Fitting a minibinder to a bacterial Rieske protein

How can a helical binder cover exposed nonpolar side chains while also satisfying the charges and backbone groups beside them? That is the problem posed by this site on a bacterial Rieske (2Fe-2S) protein, where loops and strands mix leucine, valine and proline with histidine, glutamine, arginine and aspartate.

Target sequence: MSEFVAVAQADSVAEGEGRTVEVRGRRFALWRVEGAFHAIDDACPHRGGPLGAGVLQDGRVHCPLHGWAFDPRTGACLSNPERPVACYPTKVEDGVVWIDLQSSQNV

Starting binder, 91 residues: PPITAEELERERRRFAERSFAAGREFYRLLRRAGVEVTEEEAARALASDDGREFRRLERRAGNLPVLAELREGYRDKKAEFERLVREYEAR

Backbone model:
Amino acid sequence: MSEFVAVAQADSVAEGEGRTVEVRGRRFALWRVEGAFHAIDDACPHRGGPLGAGVLQDGRVHCPLHGWAFDPRTGACLSNPERPVACYPTKVEDGVVWIDLQSSQNV
Amino acid sequence: PPITAEELERERRRFAERSFAAGREFYRLLRRAGVEVTEEEAARALASDDGREFRRLERRAGNLPVLAELREGYRDKKAEFERLVREYEAR
Repeated sequence: MSEFVAVAQADSVAEGEGRTVEVRGRRFALWRVEGAFHAIDDACPHRGGPLGAGVLQDGRVHCPLHGWAFDPRTGACLSNPERPVACYPTKVEDGVVWIDLQSSQNV
Repeated sequence: PPITAEELERERRRFAERSFAAGREFYRLLRRAGVEVTEEEAARALASDDGREFRRLERRAGNLPVLAELREGYRDKKAEFERLVREYEAR
């Protein structure tokens, strides 16, 4: 079942930017890539670094601690394929970004 | 083939971006621990080769293990970039 929750104003996140968002006590990394929003778990599985505070390079989010690289569209970890993060469907309605908390992948 | 000047400049920008993100995270962790610093002071301490300023701030923040991990990650990224610089200059 879908459970979309509002997490950000779309115009508050520039292309290629990300940020950590918190909703209902859970942290997510929200990234804007090629006009679309992508949400993954914020905690890097390596050392818990905030993926929303990282940097996007060549379509991959790099954790600010050790630079482990994640595909924000899928949650795949390119630095260690055994350690992905969950990703969550998003949508934009009336300028607001929503994350579906119930439809995560890579759990 | 050897890295070009254009490729090295691209890698310099990527290192600079990653370094900025690491500096912001260091600043955030210090502030969360109650350490009063500016973002610039945190960035300088993280980037310093001798590590005295970093260790001073680390102790004030209660020696949180994540700070050592962040410093290690920064130094690894720096060493990788410096290796590329040396390879370019040797050509």

The binder meets the site with helix 1, which runs past target Gln57, His62 and Pro64, and helix 4, which faces target Arg47, Leu65 and His66. Each design makes replacements in the current lead, the best binder so far. All structures and binding effects here are computed, and it would take experiments to confirm them.

Design 1. Problem: In helix 4, binder Leu70 rests against target Leu65, and binder Asp76 grazes target His66. What do L70F and D76N do? Solution: Predicted affinity decreases, and the starting binder remains the lead. The model cannot place the variant reliably, so the cause is unclear, though phenylalanine may be too bulky here.

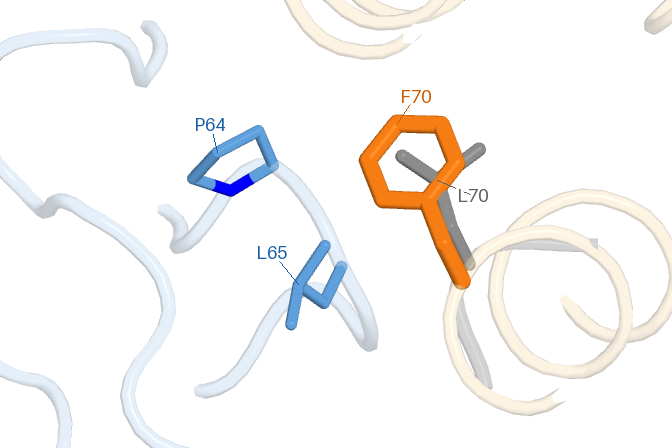
L70F overlaid on the lead's pose near target Pro64 and Leu65, with the old side chain gray, the new one orange and target residues blue. The close-ups each come from a single predicted structure, whose polar contacts are dashed; a bond that most other predictions lack is treated as absent in the text.

Design 2. Problem: Binder Arg14, Glu17 and Arg18 in helix 1 all hydrogen-bond to target Gln57, and Arg14 forms a salt bridge with target Asp58. How do R14E, E17D and R18K fare? Solution: By the model, this design is less likely to bind. No dependable pose emerges, but reversing a charge beside target Asp58 may contribute.

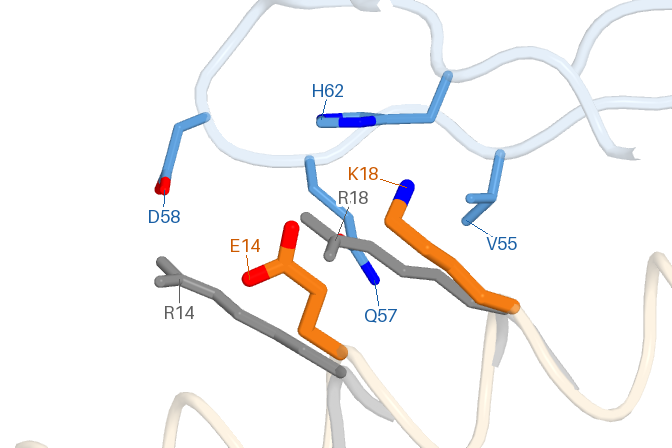
R18K and R14E overlaid on the lead's pose, with target Val55, Gln57, Asp58 and His62.

Design 3. Problem: Binder Arg28 lies near the like-charged target Arg27, while binder Leu70 touches target Leu65 and binder Lys77 hydrogen-bonds to its backbone. What follows from R28Y, L70M and K77R? Solution: Predicted affinity falls. Any relief of charge repulsion is apparently not enough, and the binder's placement is too uncertain to say why.

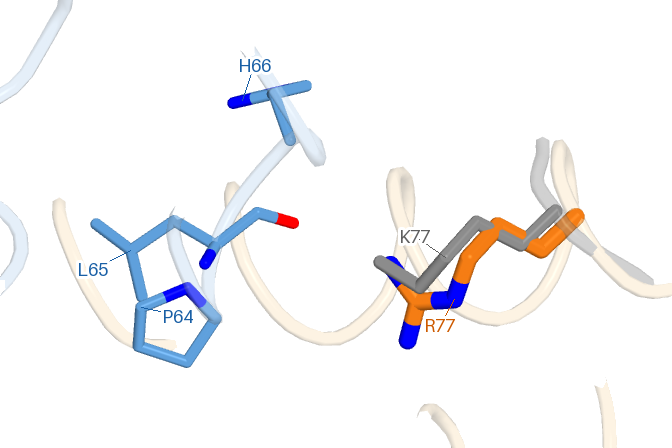
K77R overlaid on the lead's pose, with target Pro64, Leu65 and His66.

Design 4. Problem: Binder Glu17 hydrogen-bonds to target Gln57, whereas binder Arg32 has no lasting contact. What happens with E17A and R32E? Solution: Predicted affinity increases greatly, and this becomes the current lead. Ala17 only brushes target Val55 and Gln57, while binder Arg18 gains a hydrogen bond to target His62. A small, helix-favoring alanine may let the helix settle better, although the charge reversal at 32 could also matter.

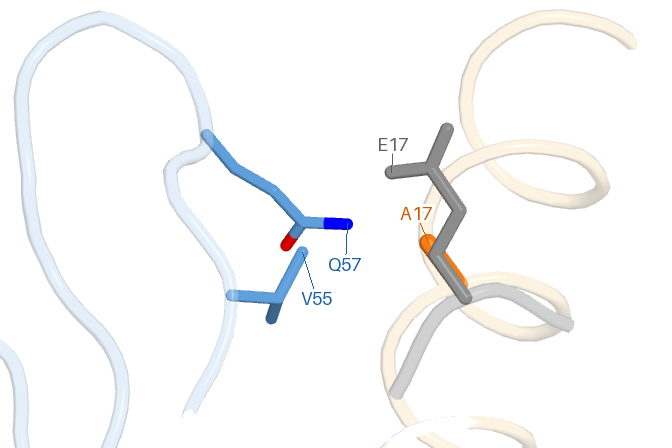
E17A beside target Val55 and Gln57.

Design 5. Problem: Binder Ala17 lies lightly on target Val55 and Gln57, and binder Ala21 sits against target Gly54. Binder Glu69 pairs with target Arg47 and hydrogen-bonds to target His66. What about A17H, A21E and E69Q? Solution: The model makes binding far less likely and finds no reliable pose. Glutamine cannot keep the salt bridge, and larger residues at 17 and 21 may crowd the interface.

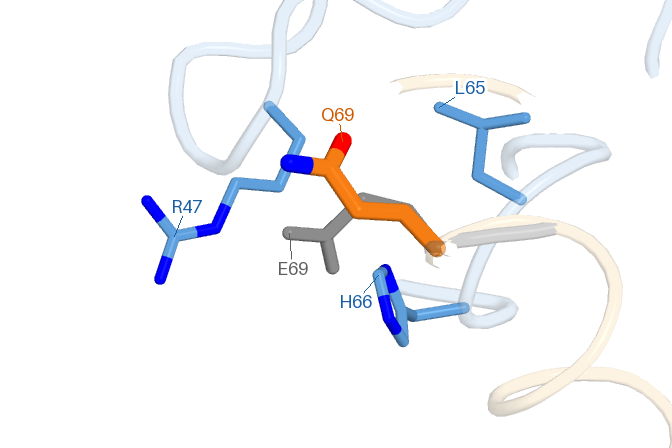
E69Q with target Arg47, Leu65 and His66.

Design 6. Problem: Binder Arg18 hydrogen-bonds to target Gln57 and His62, and binder Val66 touches target Leu65. How do R18S and V66F compare? Solution: There is a decrease in predicted affinity. Phe66 reaches target Gly48, Gly49 and Pro50 as well, but Ser18 makes only glancing contacts, and target Asp58 switches partner from binder Arg14 to Arg13. Losing the long side chain at 18 may outweigh the added packing.

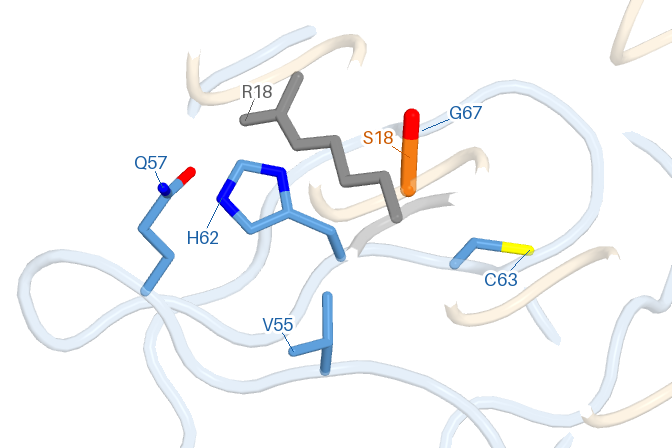
R18S with target Val55, Gln57, His62, Cys63 and Gly67.

Design 7. Problem: Binder Arg18 engages target Gln57 and His62, binder Leu70 meets target Leu65, and binder Gly73 skims target Leu65 and His66. What do R18L, L70V and G73R bring? Solution: Predicted affinity drops sharply, with no trustworthy pose. Lost hydrogen bonds at 18, shorter reach at 70 and crowding at 73 are all possible causes.

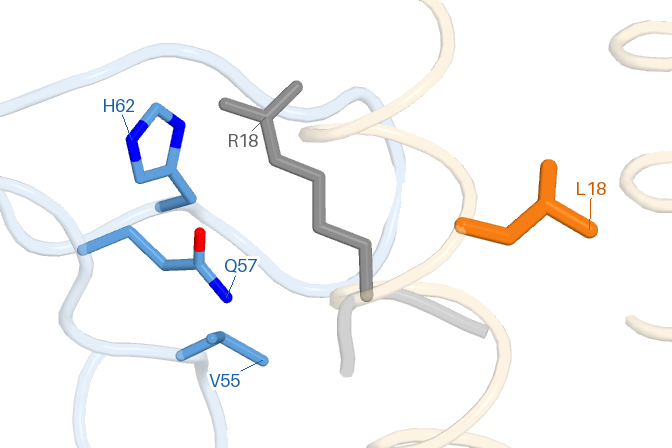
R18L with target Val55, Gln57 and His62.

Design 8. Problem: Binder Arg18 still contacts target Gln57 and His62, binder Glu25 lies against target Pro50 and Pro64, and binder Lys77 bonds to the backbone of target Leu65. What comes of R18Y, E25Y and K77Q? Solution: This design is more likely to bind, by the model, and becomes the current lead. Tyr18 spans target Pro64 through Gly67 and hydrogen-bonds to the Leu65 backbone. Tyr25 covers target Pro50, Pro64 and Leu65, while Gln77 bonds to the backbone of target His66. Binder Arg13 takes over the salt bridge to target Asp58 from binder Arg14. Broad aromatic rings plausibly suit these proline-bearing loops, but no replacement can be credited alone.

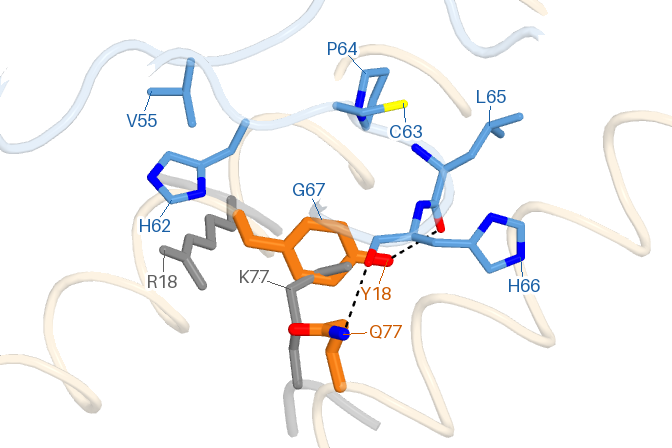
R18Y and K77Q with target Val55 and His62 through Gly67.

Design 9. Problem: Binder Ala22 only just reaches target Pro64. Does A22G matter? Solution: Predicted affinity is essentially unchanged, so the lead keeps alanine. Glycine makes the same faint contact, suggesting that the methyl group adds little.

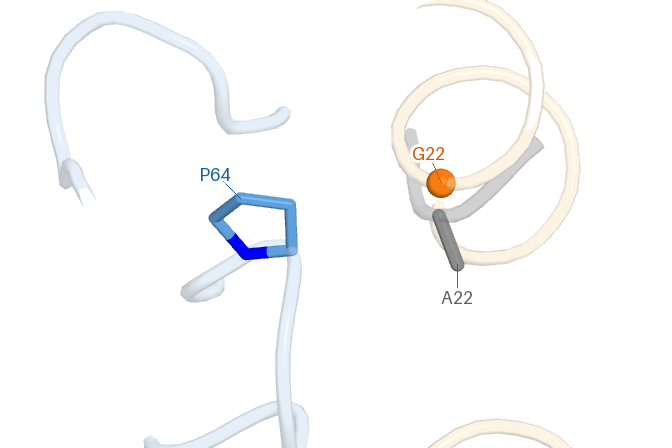
A22G beside target Pro64.

Design 10. Problem: Binder Tyr18 lines target Pro64 through Gly67, binder Ala22 grazes target Pro64, and binder Tyr25 covers target Pro50, Pro64 and Leu65. How do Y18M, A22V and Y25F perform? Solution: Binding becomes much less likely in the model. Met18 shifts toward target Val55 and His62 and lacks the backbone hydrogen bond. Val22 presses on target Pro64, which Phe25 no longer covers. Weaker engagement of this loop may explain the loss.

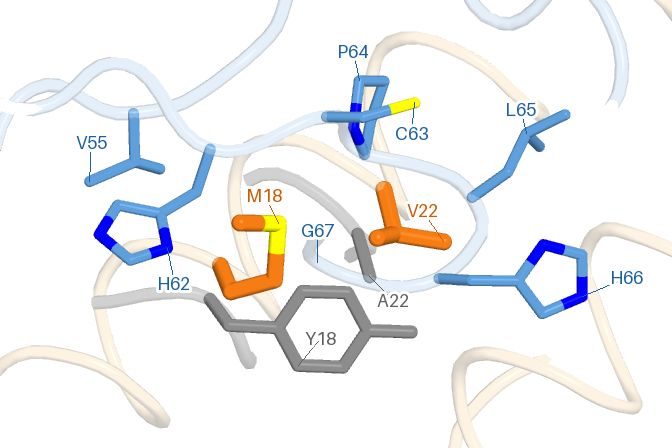
Y18M and A22V with target Val55 and His62 through Gly67.

Design 11. Problem: Binder Gly73 sits close to target Leu65 and His66, and binder Gln77 bonds to the His66 backbone. What is the effect of G73T and Q77R? Solution: A large decrease in predicted affinity follows. The pose is unresolved, though two larger side chains could push helix 4 away from the loop.

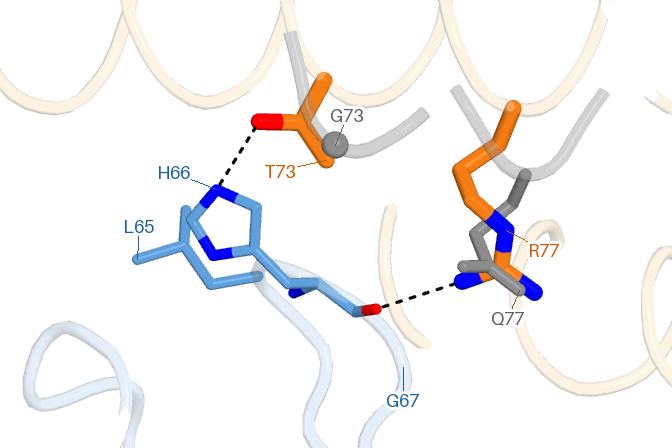
G73T and Q77R with target Leu65, His66 and Gly67.

Design 12. Problem: Binder Val66 contacts target Leu65. What does V66W do alone? Solution: The design is less likely to bind, by the model. Trp66 keeps that contact and adds target Gly48, and helix 1 gains some packing too. These contacts do not explain the loss, but both aromatic replacements at 66 accompany a decline, so bulk may be unwelcome.

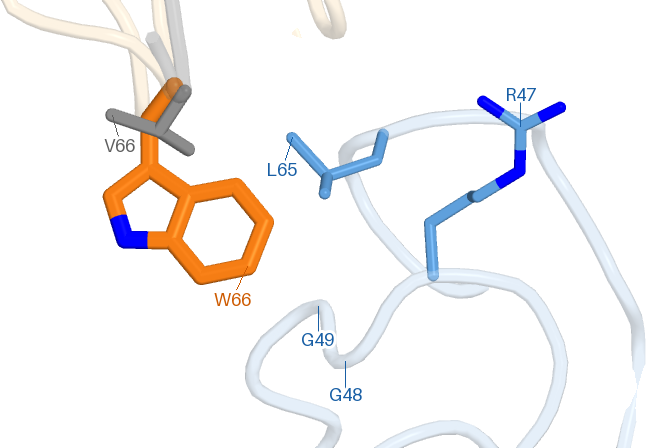
V66W with target Arg47, Gly48, Gly49 and Leu65.

Design 13. Problem: Binder Ala17 now nestles against target Val55 and Gln57. Binder Ala22 skims target Pro64, as binder Arg28 does target Pro50 and Ala53. Where do A17I, A22I and R28W take the design? Solution: Predicted affinity falls steeply. Ile17 retains only target Val55, Ile22 meets target Pro64, and Trp28 finds no stable partner. The salt bridge to target Asp58 and contacts with target Gly54 disappear, perhaps because the branched side chains displace helix 1.

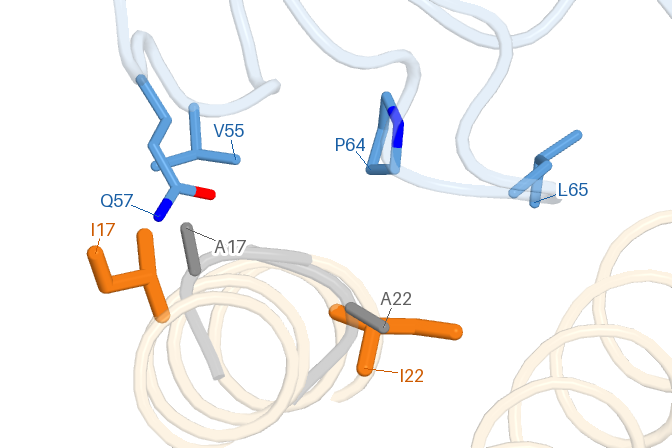
A17I and A22I with target Val55, Gln57, Pro64 and Leu65.

Design 14. Problem: Binder Ala5 has no consistent target contact, and binder Gly73 brushes target Leu65 and His66. What results from A5P and G73T? Solution: By the model, binding is far less likely. Thr73 hydrogen-bonds to target His66, but binder Glu69 loses its own bond to that residue, and binder Gln77 loses its packing there. Threonine may intrude on its neighbors, consistent with design 11, though proline could also disturb helix 1.

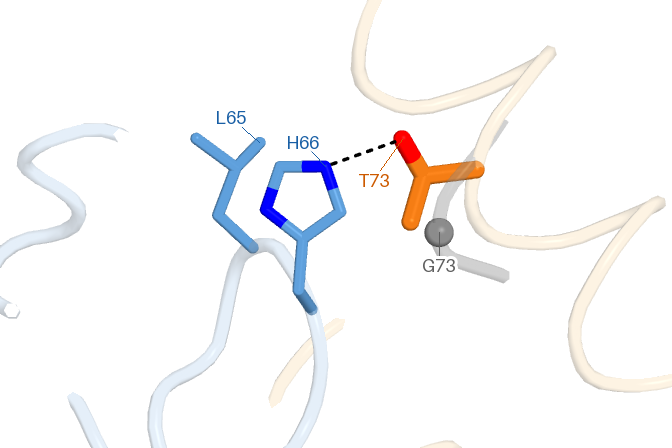
G73T with target Leu65 and His66.

Design 15. Problem: Binder Arg14 leans on target His62. What does R14A change? Solution: Predicted affinity rises greatly, making this the current lead. Ala14 hardly reaches His62, but binder Arg13 now lies against target Gln57, and binder Phe20 against target Val55. With Arg13 already serving target Asp58, removing a second long, positive side chain may let the helix seat better.

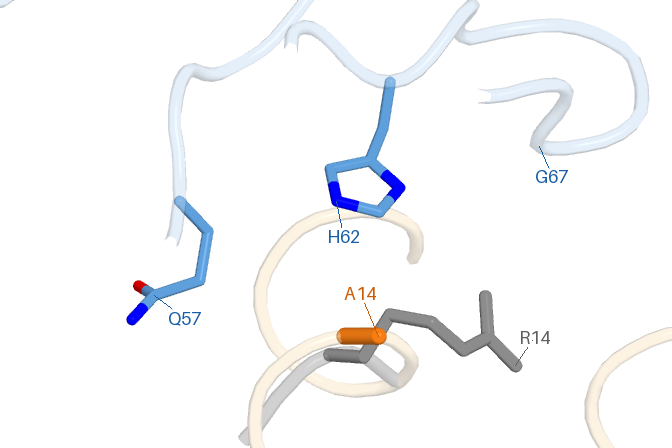
R14A with target Gln57, His62 and Gly67.

Design 16. Problem: Binder Ala17 fits against target Val55 and Gln57. How does A17S fare? Solution: The model gives a large decrease in affinity. Ser17 hydrogen-bonds to target Gln57 but loses Val55, and binder Arg13 no longer rests on Gln57. A small nonpolar group seems to suit this spot, possibly because the new bond cannot repay the cost of stripping water from a hydroxyl.

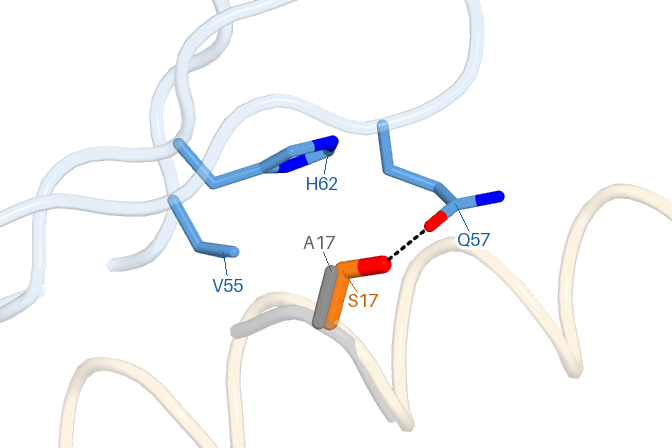
A17S with target Val55, Gln57 and His62.

Design 17. Problem: Binder Ser19 in helix 1 and Asn63 in a loop make no regular target contact, while binder Gln77 touches target His66 and bonds to its backbone. What about S19A, N63G and Q77K? Solution: Predicted affinity holds about level, and the lead stays. Lys77 keeps the packing without the hydrogen bond, so that bond may be dispensable, unless the other replacements compensate.

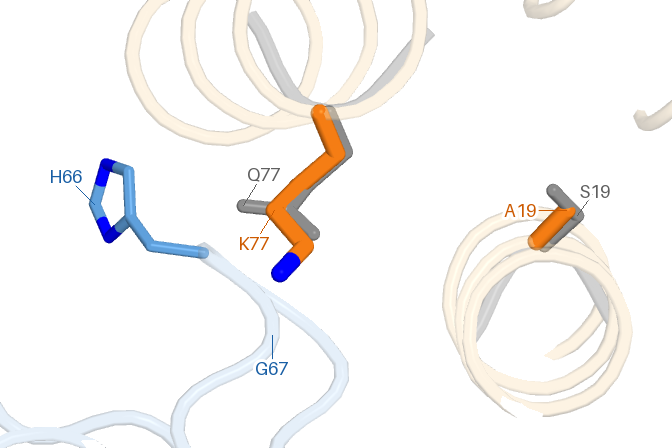
Q77K and S19A with target His66 and Gly67.

The best overall is design 15, which carries R14A, E17A, R18Y, E25Y, R32E and K77Q. By the model, it is far more likely to bind than the starting binder.

Final sequence: PPITAEELERERRAFAAYSFAAGRYFYRLLREAGVEVTEEEAARALASDDGREFRRLERRAGNLPVLAELREGYRDQKAEFERLVREYEAR

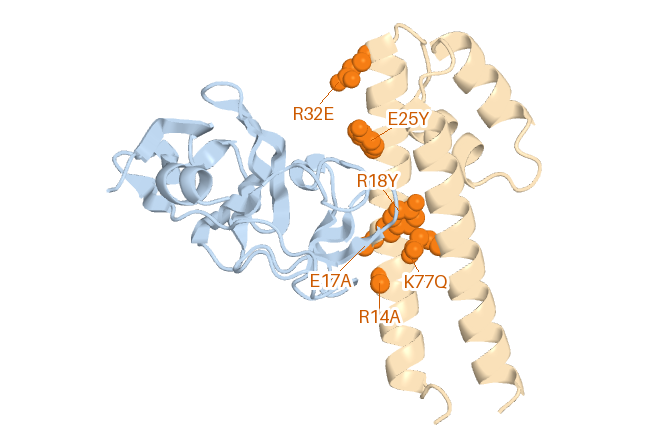
The final complex, with the target pale blue, the binder pale orange and side chains that differ from the start as orange spheres.

What does this target want? The predictions favor surrounding its Pro64, Leu65 and His66 loop from both helices. Helix 1 supplies Tyr18 and Tyr25 for broad packing, with Tyr18 also bonding to the backbone. Helix 4 supplies nonpolar Leu70 against target Leu65, acidic Glu69 for target Arg47 and His66, and glutamine or lysine at 77. Nearby, binder Arg13 pairs with target Asp58, binder Phe20 and Ala21 cover target Val55, and binder Arg24 bonds to the backbone of target Ala53 and Gly54.

The predictions also favor small residues between these contacts, most clearly alanine at binder positions 14 and 17, and probably glycine at 73. They argue against serine at 17 and tryptophan at 66, even though each adds a contact. Bulk at 17, 21, 22 or 73 and arginine at 77 also look unfavorable, although that evidence comes only from combined replacements.